Designing a minibinder against YtxJ

A binder for this site must cover a mixed surface, where carboxylates, histidines and nonpolar side chains lie across strands, loops and helices. Covering a polar group takes away its water, so each contact has a cost as well as a possible benefit. The target is the bacillithiol system redox-active protein YtxJ from Saprospirales, possibly a single domain of it. All structures and binding effects here are model predictions, and experiments might show something different.

Target sequence: MAIQWKPLENLDQIEQIKLRSREIPVLIYKHSNRCHICSITQFRLEDDWAFGANELEAYYLDVIAHRPVSLEVANTFQVHHESPQVLLIMDGECVYDASHLDIQFQELKEEYLAARA

Starting binder: SLYWARLRFLRRHRRRVRTLRQYGGEGDEVADYLEENVDSLTDDELHEAFKEFLYENDRELYYSYFYF

This is the structural model for those sequences.
């Protein structure tokens, strides 16, 4: 399944994501083109991706282009900013996060299933 | 919720300890401190201890992880 990235580009979207996450879990992926491992991380996520759009909605946040949004994500969900980073949001809360080389699709899937149980 | 926050903290704590031990020396000393204090550390304290270590010992990784 190919990821259908939705751009996360403005502050208003953060509250929309919180509300949406009560209907369908949301992933926020923070990416920086100034971090060396971000491109490989994105590639691995895209290559391994197996969620349908109705199972998990994925947002792409360019943290260089949209730094105020990135900082507000960290504040809203109480997860210190790192890059690259994924945040899994369910019912308005971050239930799982991973950064850097710890970002792996299999772990994301396991934590998604565990949080839904 | 406090449940999810605690689980995320414990995962992050384990990852930080693992990373610190790859450096040996001072990295092992900081990792020992983190392990001995896992129940009394806050997420802010864990984050700052790790940032301080990387700033002093691997500046390129510090900026990659926390600034960009």
């Amino acid at each position: 399944m190919a990821i259908q990235w939705k751009p996360l580009e403005n502050l208003d979207q953060i509250e929309q994501i919180k509300l949406r996450s009560r209907e369908i879990p949301v992933l926020i992926y923070k990416h920086s083109n100034r971090c060396h491992i971000c491109s490989i991380t994105q590639f691995r996520l895209e290559d391994d991706w197996a969620f349908g759009a109705n199972e998990l909605e994925a947002y792409y946040l360019d943290v260089i282009a949209h730094r105020p949004v990135s900082l507000e994500v960290a504040n809203t969900f109480q997860v210190h900013h790192e890059s690259p980073q994924v945040l899994l949001i369910m019912d308005g809360e971050c239930v799982y996060d991973a950064s850097h080389l710890d970002i792996q699709f299999q772990e994301l899937k396991e934590e998604y299933l565990a949080a839904r149980a | 919720s406090l449940y999810w926050a605690r689980l995320r903290f414990l995962r992050r704590h384990r990852r930080r300890v693992r990373t610190l031990r790859q450096y040996g020396g001072e990295g092992d000393e900081v990792a020992d401190y983190l392990e001995e204090n896992v129940d009394s550390l806050t997420d802010d304290e864990l984050h700052e201890a790790f940032k301080e270590f990387l700033y002093e010992n691997d500046r390129e990784l510090y900026y990659s992880y926390f600034y960009f």

The 68-residue binder lays its first helix against the target's E93 to D102 stretch and nearby helical residues. Its third and fourth helices and its tail meet the target loops around R34 and H80 to S83. Each mutant is made from, and compared with, the best design so far, called the template.

W4K, in the first helix, comes out behind in the prediction. Tryptophan rests on target V95 and A115, whereas lysine finds no lasting partner, and binder R8 also loses its salt bridge to target D97. This nonpolar patch probably suits a broad ring better than a flexible, charged chain.

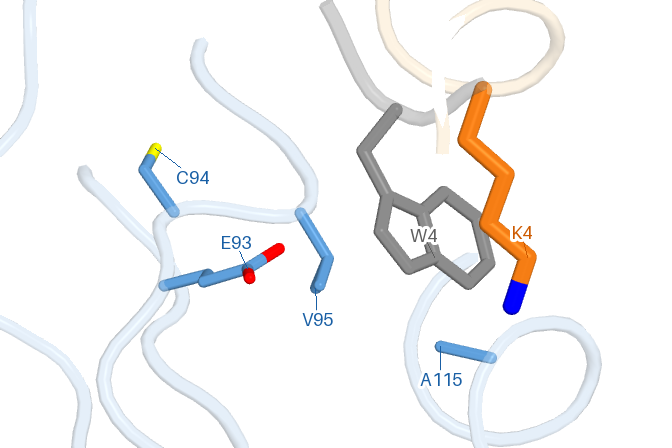
W4K near target E93, V95 and A115, with the old side chain gray, the new one orange and target residues blue. These views use one predicted model apiece and draw its polar contacts as dashes; the text goes by what most predictions agree on, which may be fewer bonds.

S1R, at the binder's N-terminus, scores far below the template. Serine's backbone makes a hydrogen bond to target E93. Arginine might seem a natural partner for that glutamate, but the mutant cannot be placed reliably on the target, so no contacts are available to explain the drop.

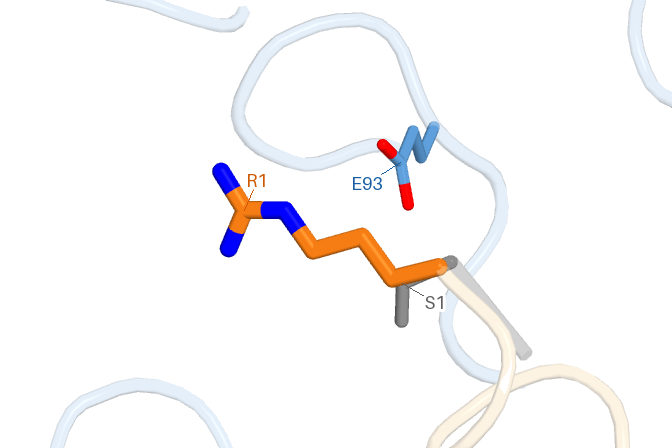
S1R beside target E93.

Y65R, in the fourth helix, is predicted to be helpful and becomes the template. Like tyrosine, arginine lies against target H100 and shares a backbone hydrogen bond with target S83. It also packs against target E82 and forms a salt bridge with it, while binder R16 gives up its own bridge to that residue. Combining packing with charge pairing is the likely advantage.

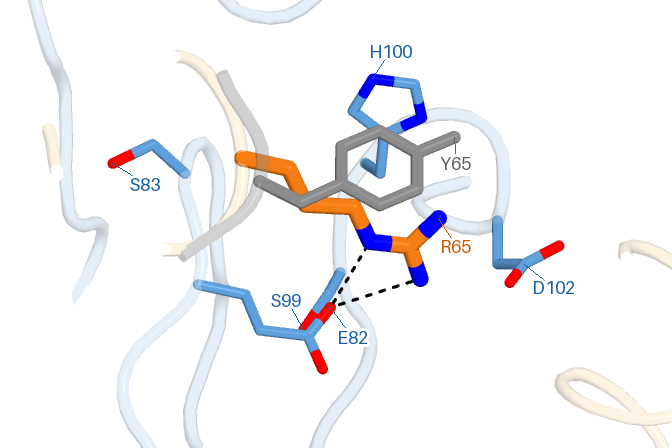
Y65R among target E82, S83 and H100.

R8E comes out far behind in the prediction. In the first helix, arginine lies along target C94, V95 and Y96, hydrogen-bonds to the C94 backbone and pairs with target D97. Glutamate keeps some packing and finds other backbone partners, but puts negative charge beside D97. Repulsion in place of attraction plausibly outweighs those contacts.

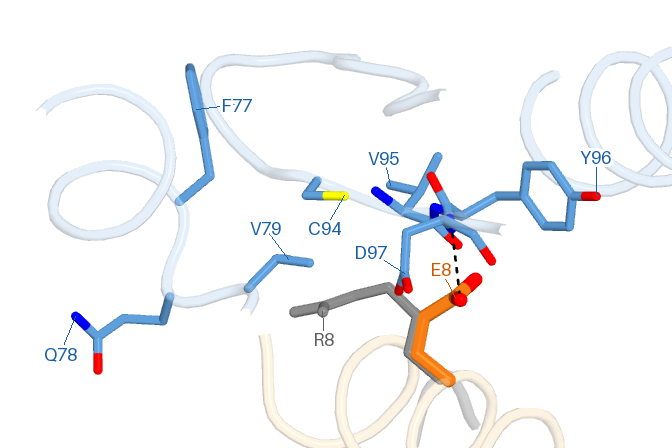
R8E along target C94, V95, Y96 and D97.

F68V, at the C-terminus, is predicted to be harmful. Both residues touch target R34 and make backbone hydrogen bonds to target H81 and S83. Phenylalanine also reaches target I64, while valine meets target C35 instead, apparently a poorer use of this surface.

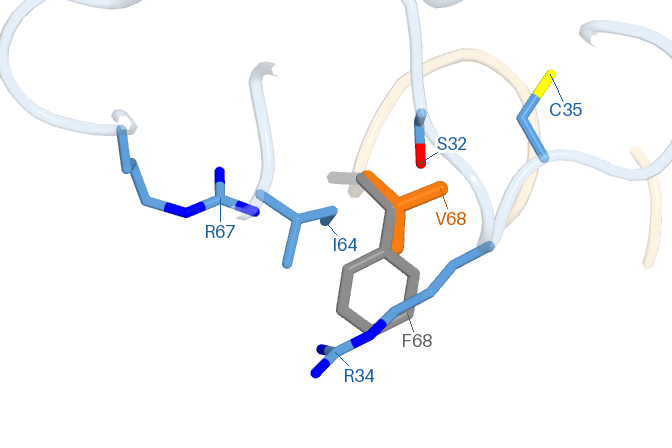
F68V near target R34, C35 and I64.

W4Y scores above the template and is carried forward. Tyrosine keeps the packing on target V95 and A115 but drops tryptophan's contact with target E93. The smaller ring may fit more comfortably, although the contacts alone do not explain the gain.

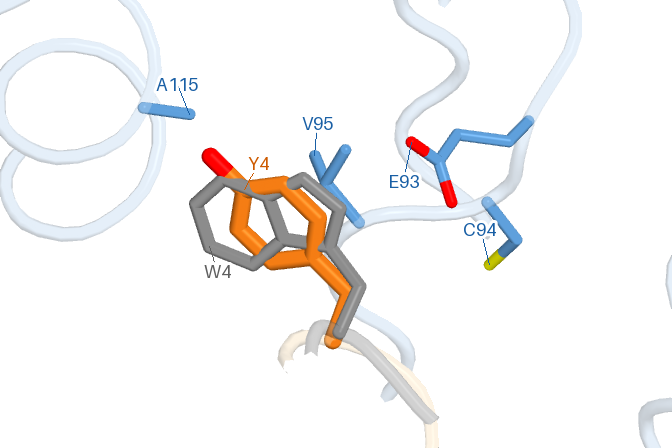
W4Y beside target E93, V95 and A115.

E36A leaves the prediction about level, and the template stays. Neither side chain at this position in the second helix has a lasting contact with the target, so removing the charge has little evident bearing on the interface.

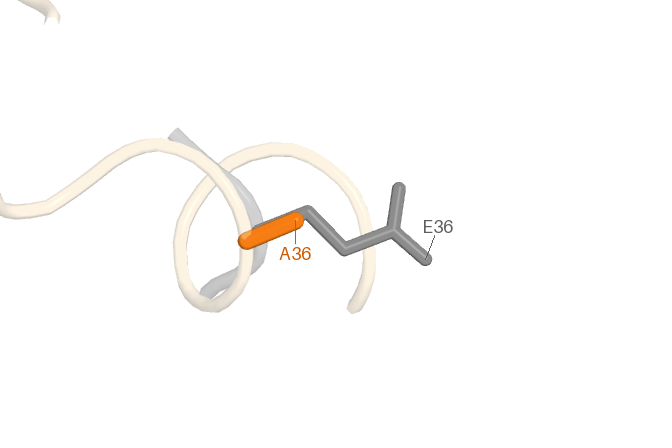
E36A, with no target residue close enough to draw.

With R8I, the design comes out behind in the prediction. Isoleucine retains only the packing on target V95, losing the contacts with target C94 and Y96 and the bridge to target D97. Since a neutral replacement also suffers, arginine's reach and polar tip seem to contribute more than just avoiding repulsion.

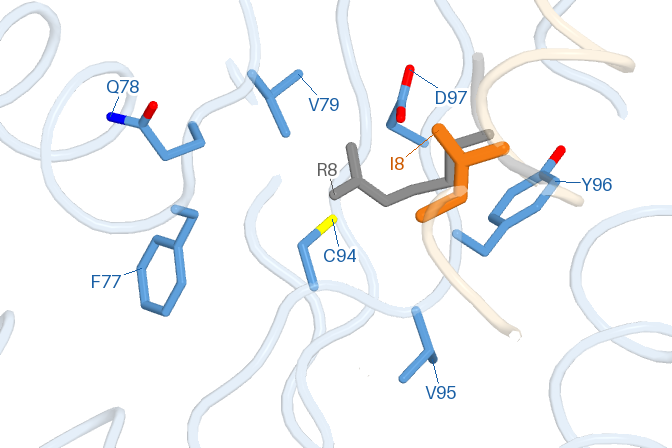
R8I along target C94, V95, Y96 and D97.

R11E, one helical turn further along, is predicted to be very harmful. Arginine packs against target Y96 and pairs with target E111. Glutamate does neither and sits close to target E107, while binder R15 loses its bridge to target D102. This acidic region probably repels the added carboxylate.

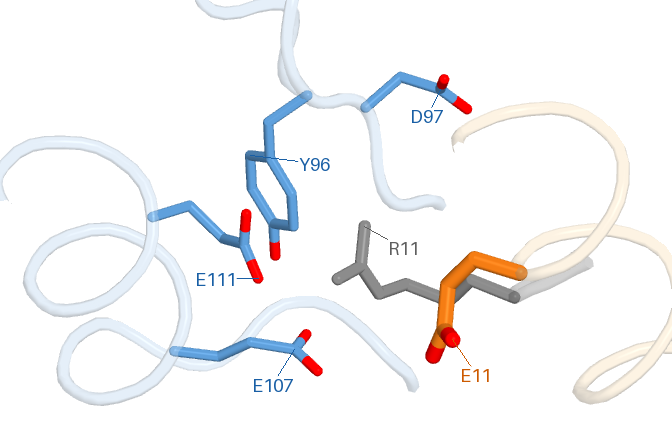
R11E near target Y96, E107 and E111.

R16Y comes out ahead in the prediction and gives the new template. By now this first-helix arginine has no persistent target partner, whereas tyrosine hydrogen-bonds to target E82. Binder R8 also gains packing on target D97, and binder H47 on E82. With binder R65 already pairing with E82, a neutral donor may serve better here than another positive charge.

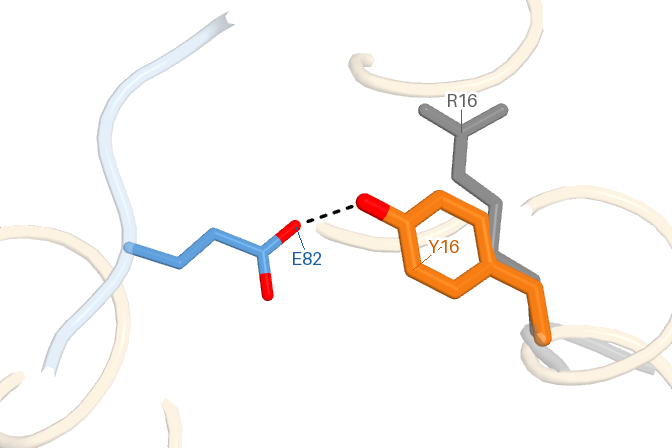
R16Y beside target E82.

R15H is predicted to be harmless but no improvement, and is not kept. Arginine, in the first helix, forms salt bridges to target D102 and E107. Histidine gives these up, yet still packs on D102 and hydrogen-bonds to it. A close polar contact appears sufficient here.

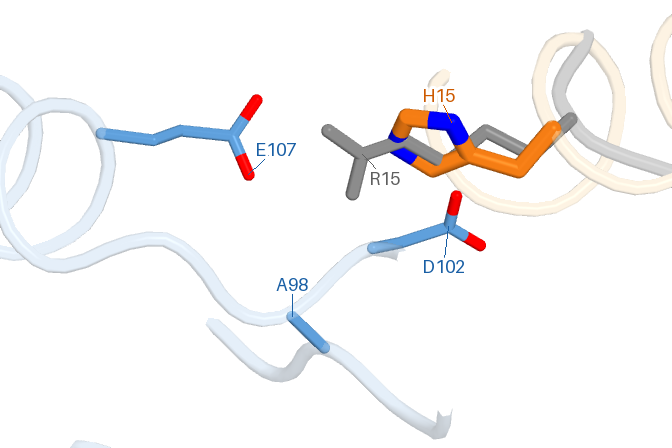
R15H near target D102 and E107.

Y67R, at the end of the fourth helix, scores about the same as the template, which stands. The binder's tyrosine makes a backbone hydrogen bond to the target's R67, while the new arginine only grazes that residue. This contact seems to carry little weight.

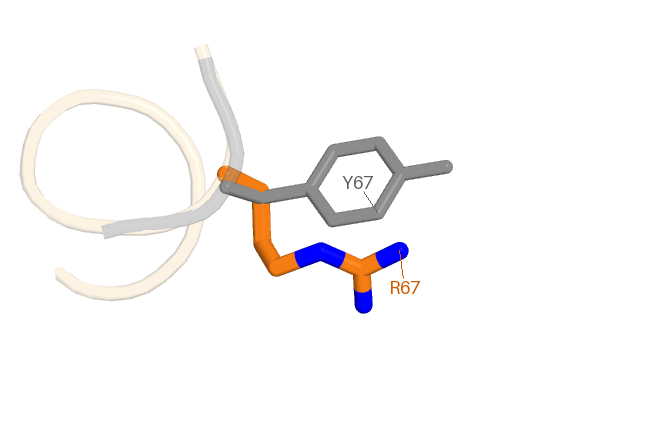
Y67R, shown without any target residue.

Y67F makes little difference to the prediction and is also set aside. Phenylalanine preserves the backbone hydrogen bond to target R67, which suggests that the tyrosine hydroxyl is dispensable.

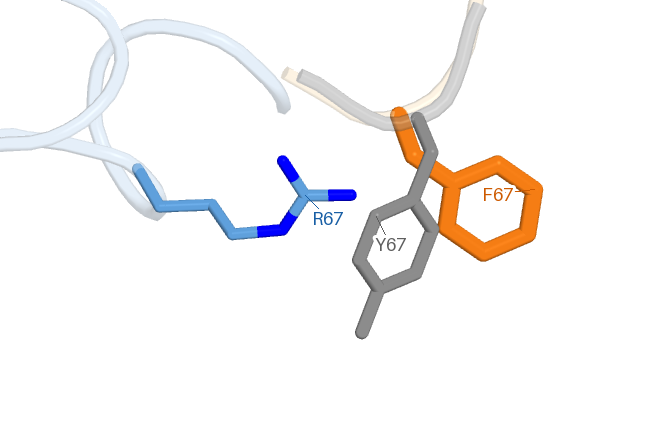
Y67F beside target R67.

R65D scores far below the template. The salt bridge to target E82 and the packing on E82 and target H100 disappear, and the binder shifts, with aspartate now hydrogen-bonding to target S32. In the first helix, binder R8 loses its hold on target V95 and D97 despite new salt bridges further along. A short, acidic side chain seems unable to hold the original arrangement beside E82.

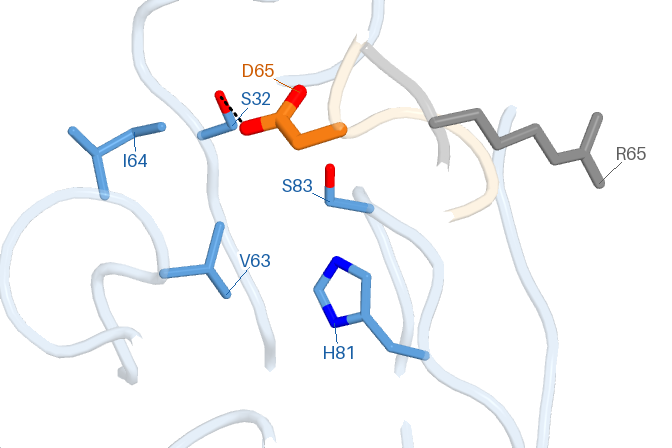
R65D near target S32, H81 and S83, with the old binder laid onto the new pose.

For R65K, the prediction puts the mutant behind. Lysine keeps the contacts with target E82, including the salt bridge, and the backbone bond to target S83, but no longer packs on target H100. Charge alone appears insufficient: arginine's flat guanidinium may provide both the charge that tyrosine lacks and the packing surface that lysine lacks.

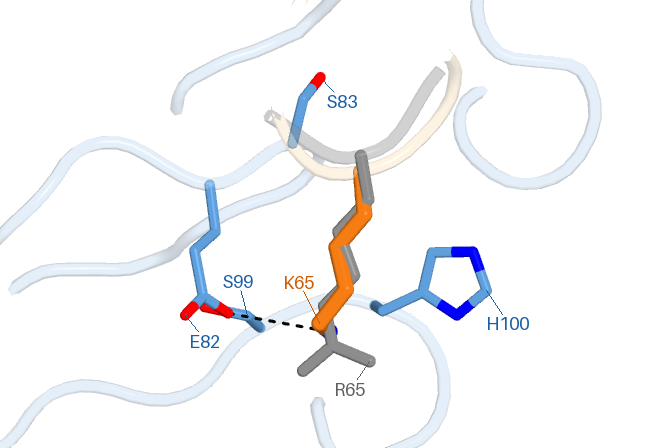
R65K among target E82, S83 and H100.

S64V, in the fourth helix, is predicted to be roughly neutral and is not adopted. Serine and valine both rest against target C35. Binder R18 gains a bridge to target D102, but neither this nor the extra nonpolar surface brings a clear predicted benefit.

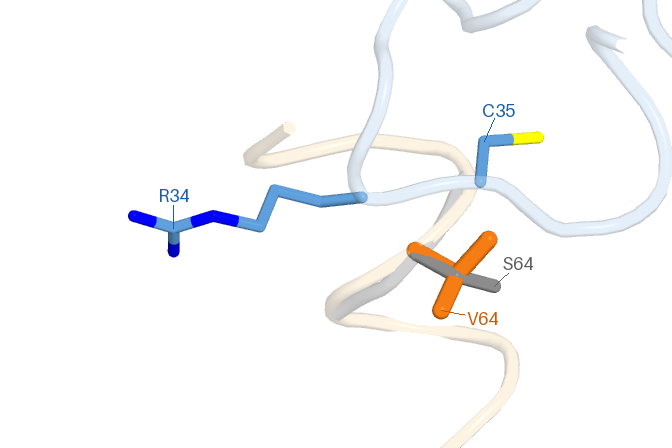
S64V beside target R34 and C35.

H47Y scores level with the template, so histidine remains in the third helix. Both rings pack on target H80. Tyrosine trades contact with target E82 for a hydrogen bond to the target H81 backbone, and binder R12 picks up contacts with H80 and E82. These changes seem to balance out.

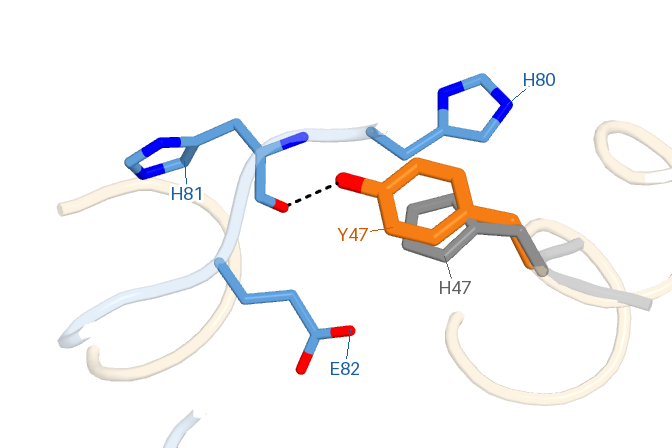
H47Y beside target H80, H81 and E82.

Y4E comes out far behind in the prediction. The ring's packing on target V95 is lost, and a carboxylate now lies near target E93, which also loses a hydrogen bond from binder S1. Lost packing probably hurts both lysine and glutamate at this position, with repulsion adding to the cost for glutamate.

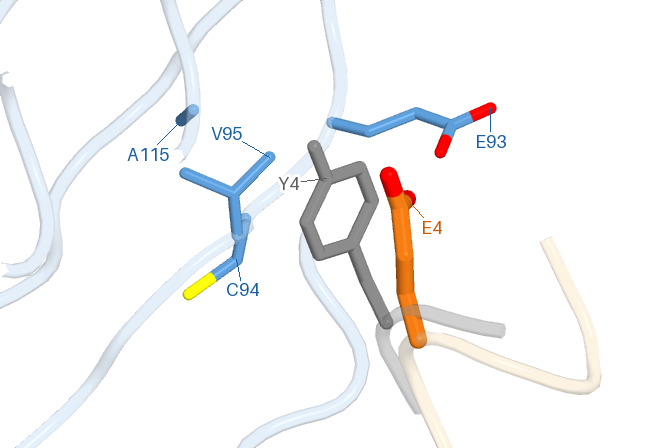
Y4E near target E93 and V95.

The best design overall is W4Y/R16Y/Y65R. It scores far above the starting binder, and its interface is predicted with confidence.

Final sequence: SLYYARLRFLRRHRRYVRTLRQYGGEGDEVADYLEENVDSLTDDELHEAFKEFLYENDRELYYSRFYF

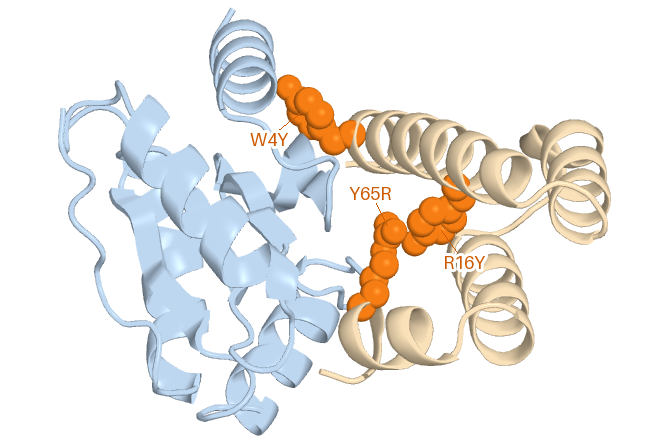
The final complex, with the target pale blue, the binder pale orange and side chains that differ from the start as orange spheres.

For this target, the predictions favor a first helix that combines aromatic packing with well-placed positive charge. Binder position 4 needs a ring over target V95, with tyrosine the best of those tried. Arginine is favored at position 8, along the target strand and paired with D97, and at position 11, against target Y96 and E111. Position 15 accepts arginine or histidine beside target D102, and position 16 prefers tyrosine donating a hydrogen bond to target E82.

At the other end of the binder, the predictions favor arginine at position 65, spanning target E82 and H100, and phenylalanine at position 68, against target R34 and I64. Binder positions 36, 47, 64 and 67 tolerate the replacements tried. The main thing to avoid is an acidic side chain at binder position 4, 8, 11 or 65. Yet positive charge is no general remedy on this acidic surface: lysine at 4 or 65 and arginine at 1 all weaken predicted binding, so a charged side chain must also have the shape to suit its position.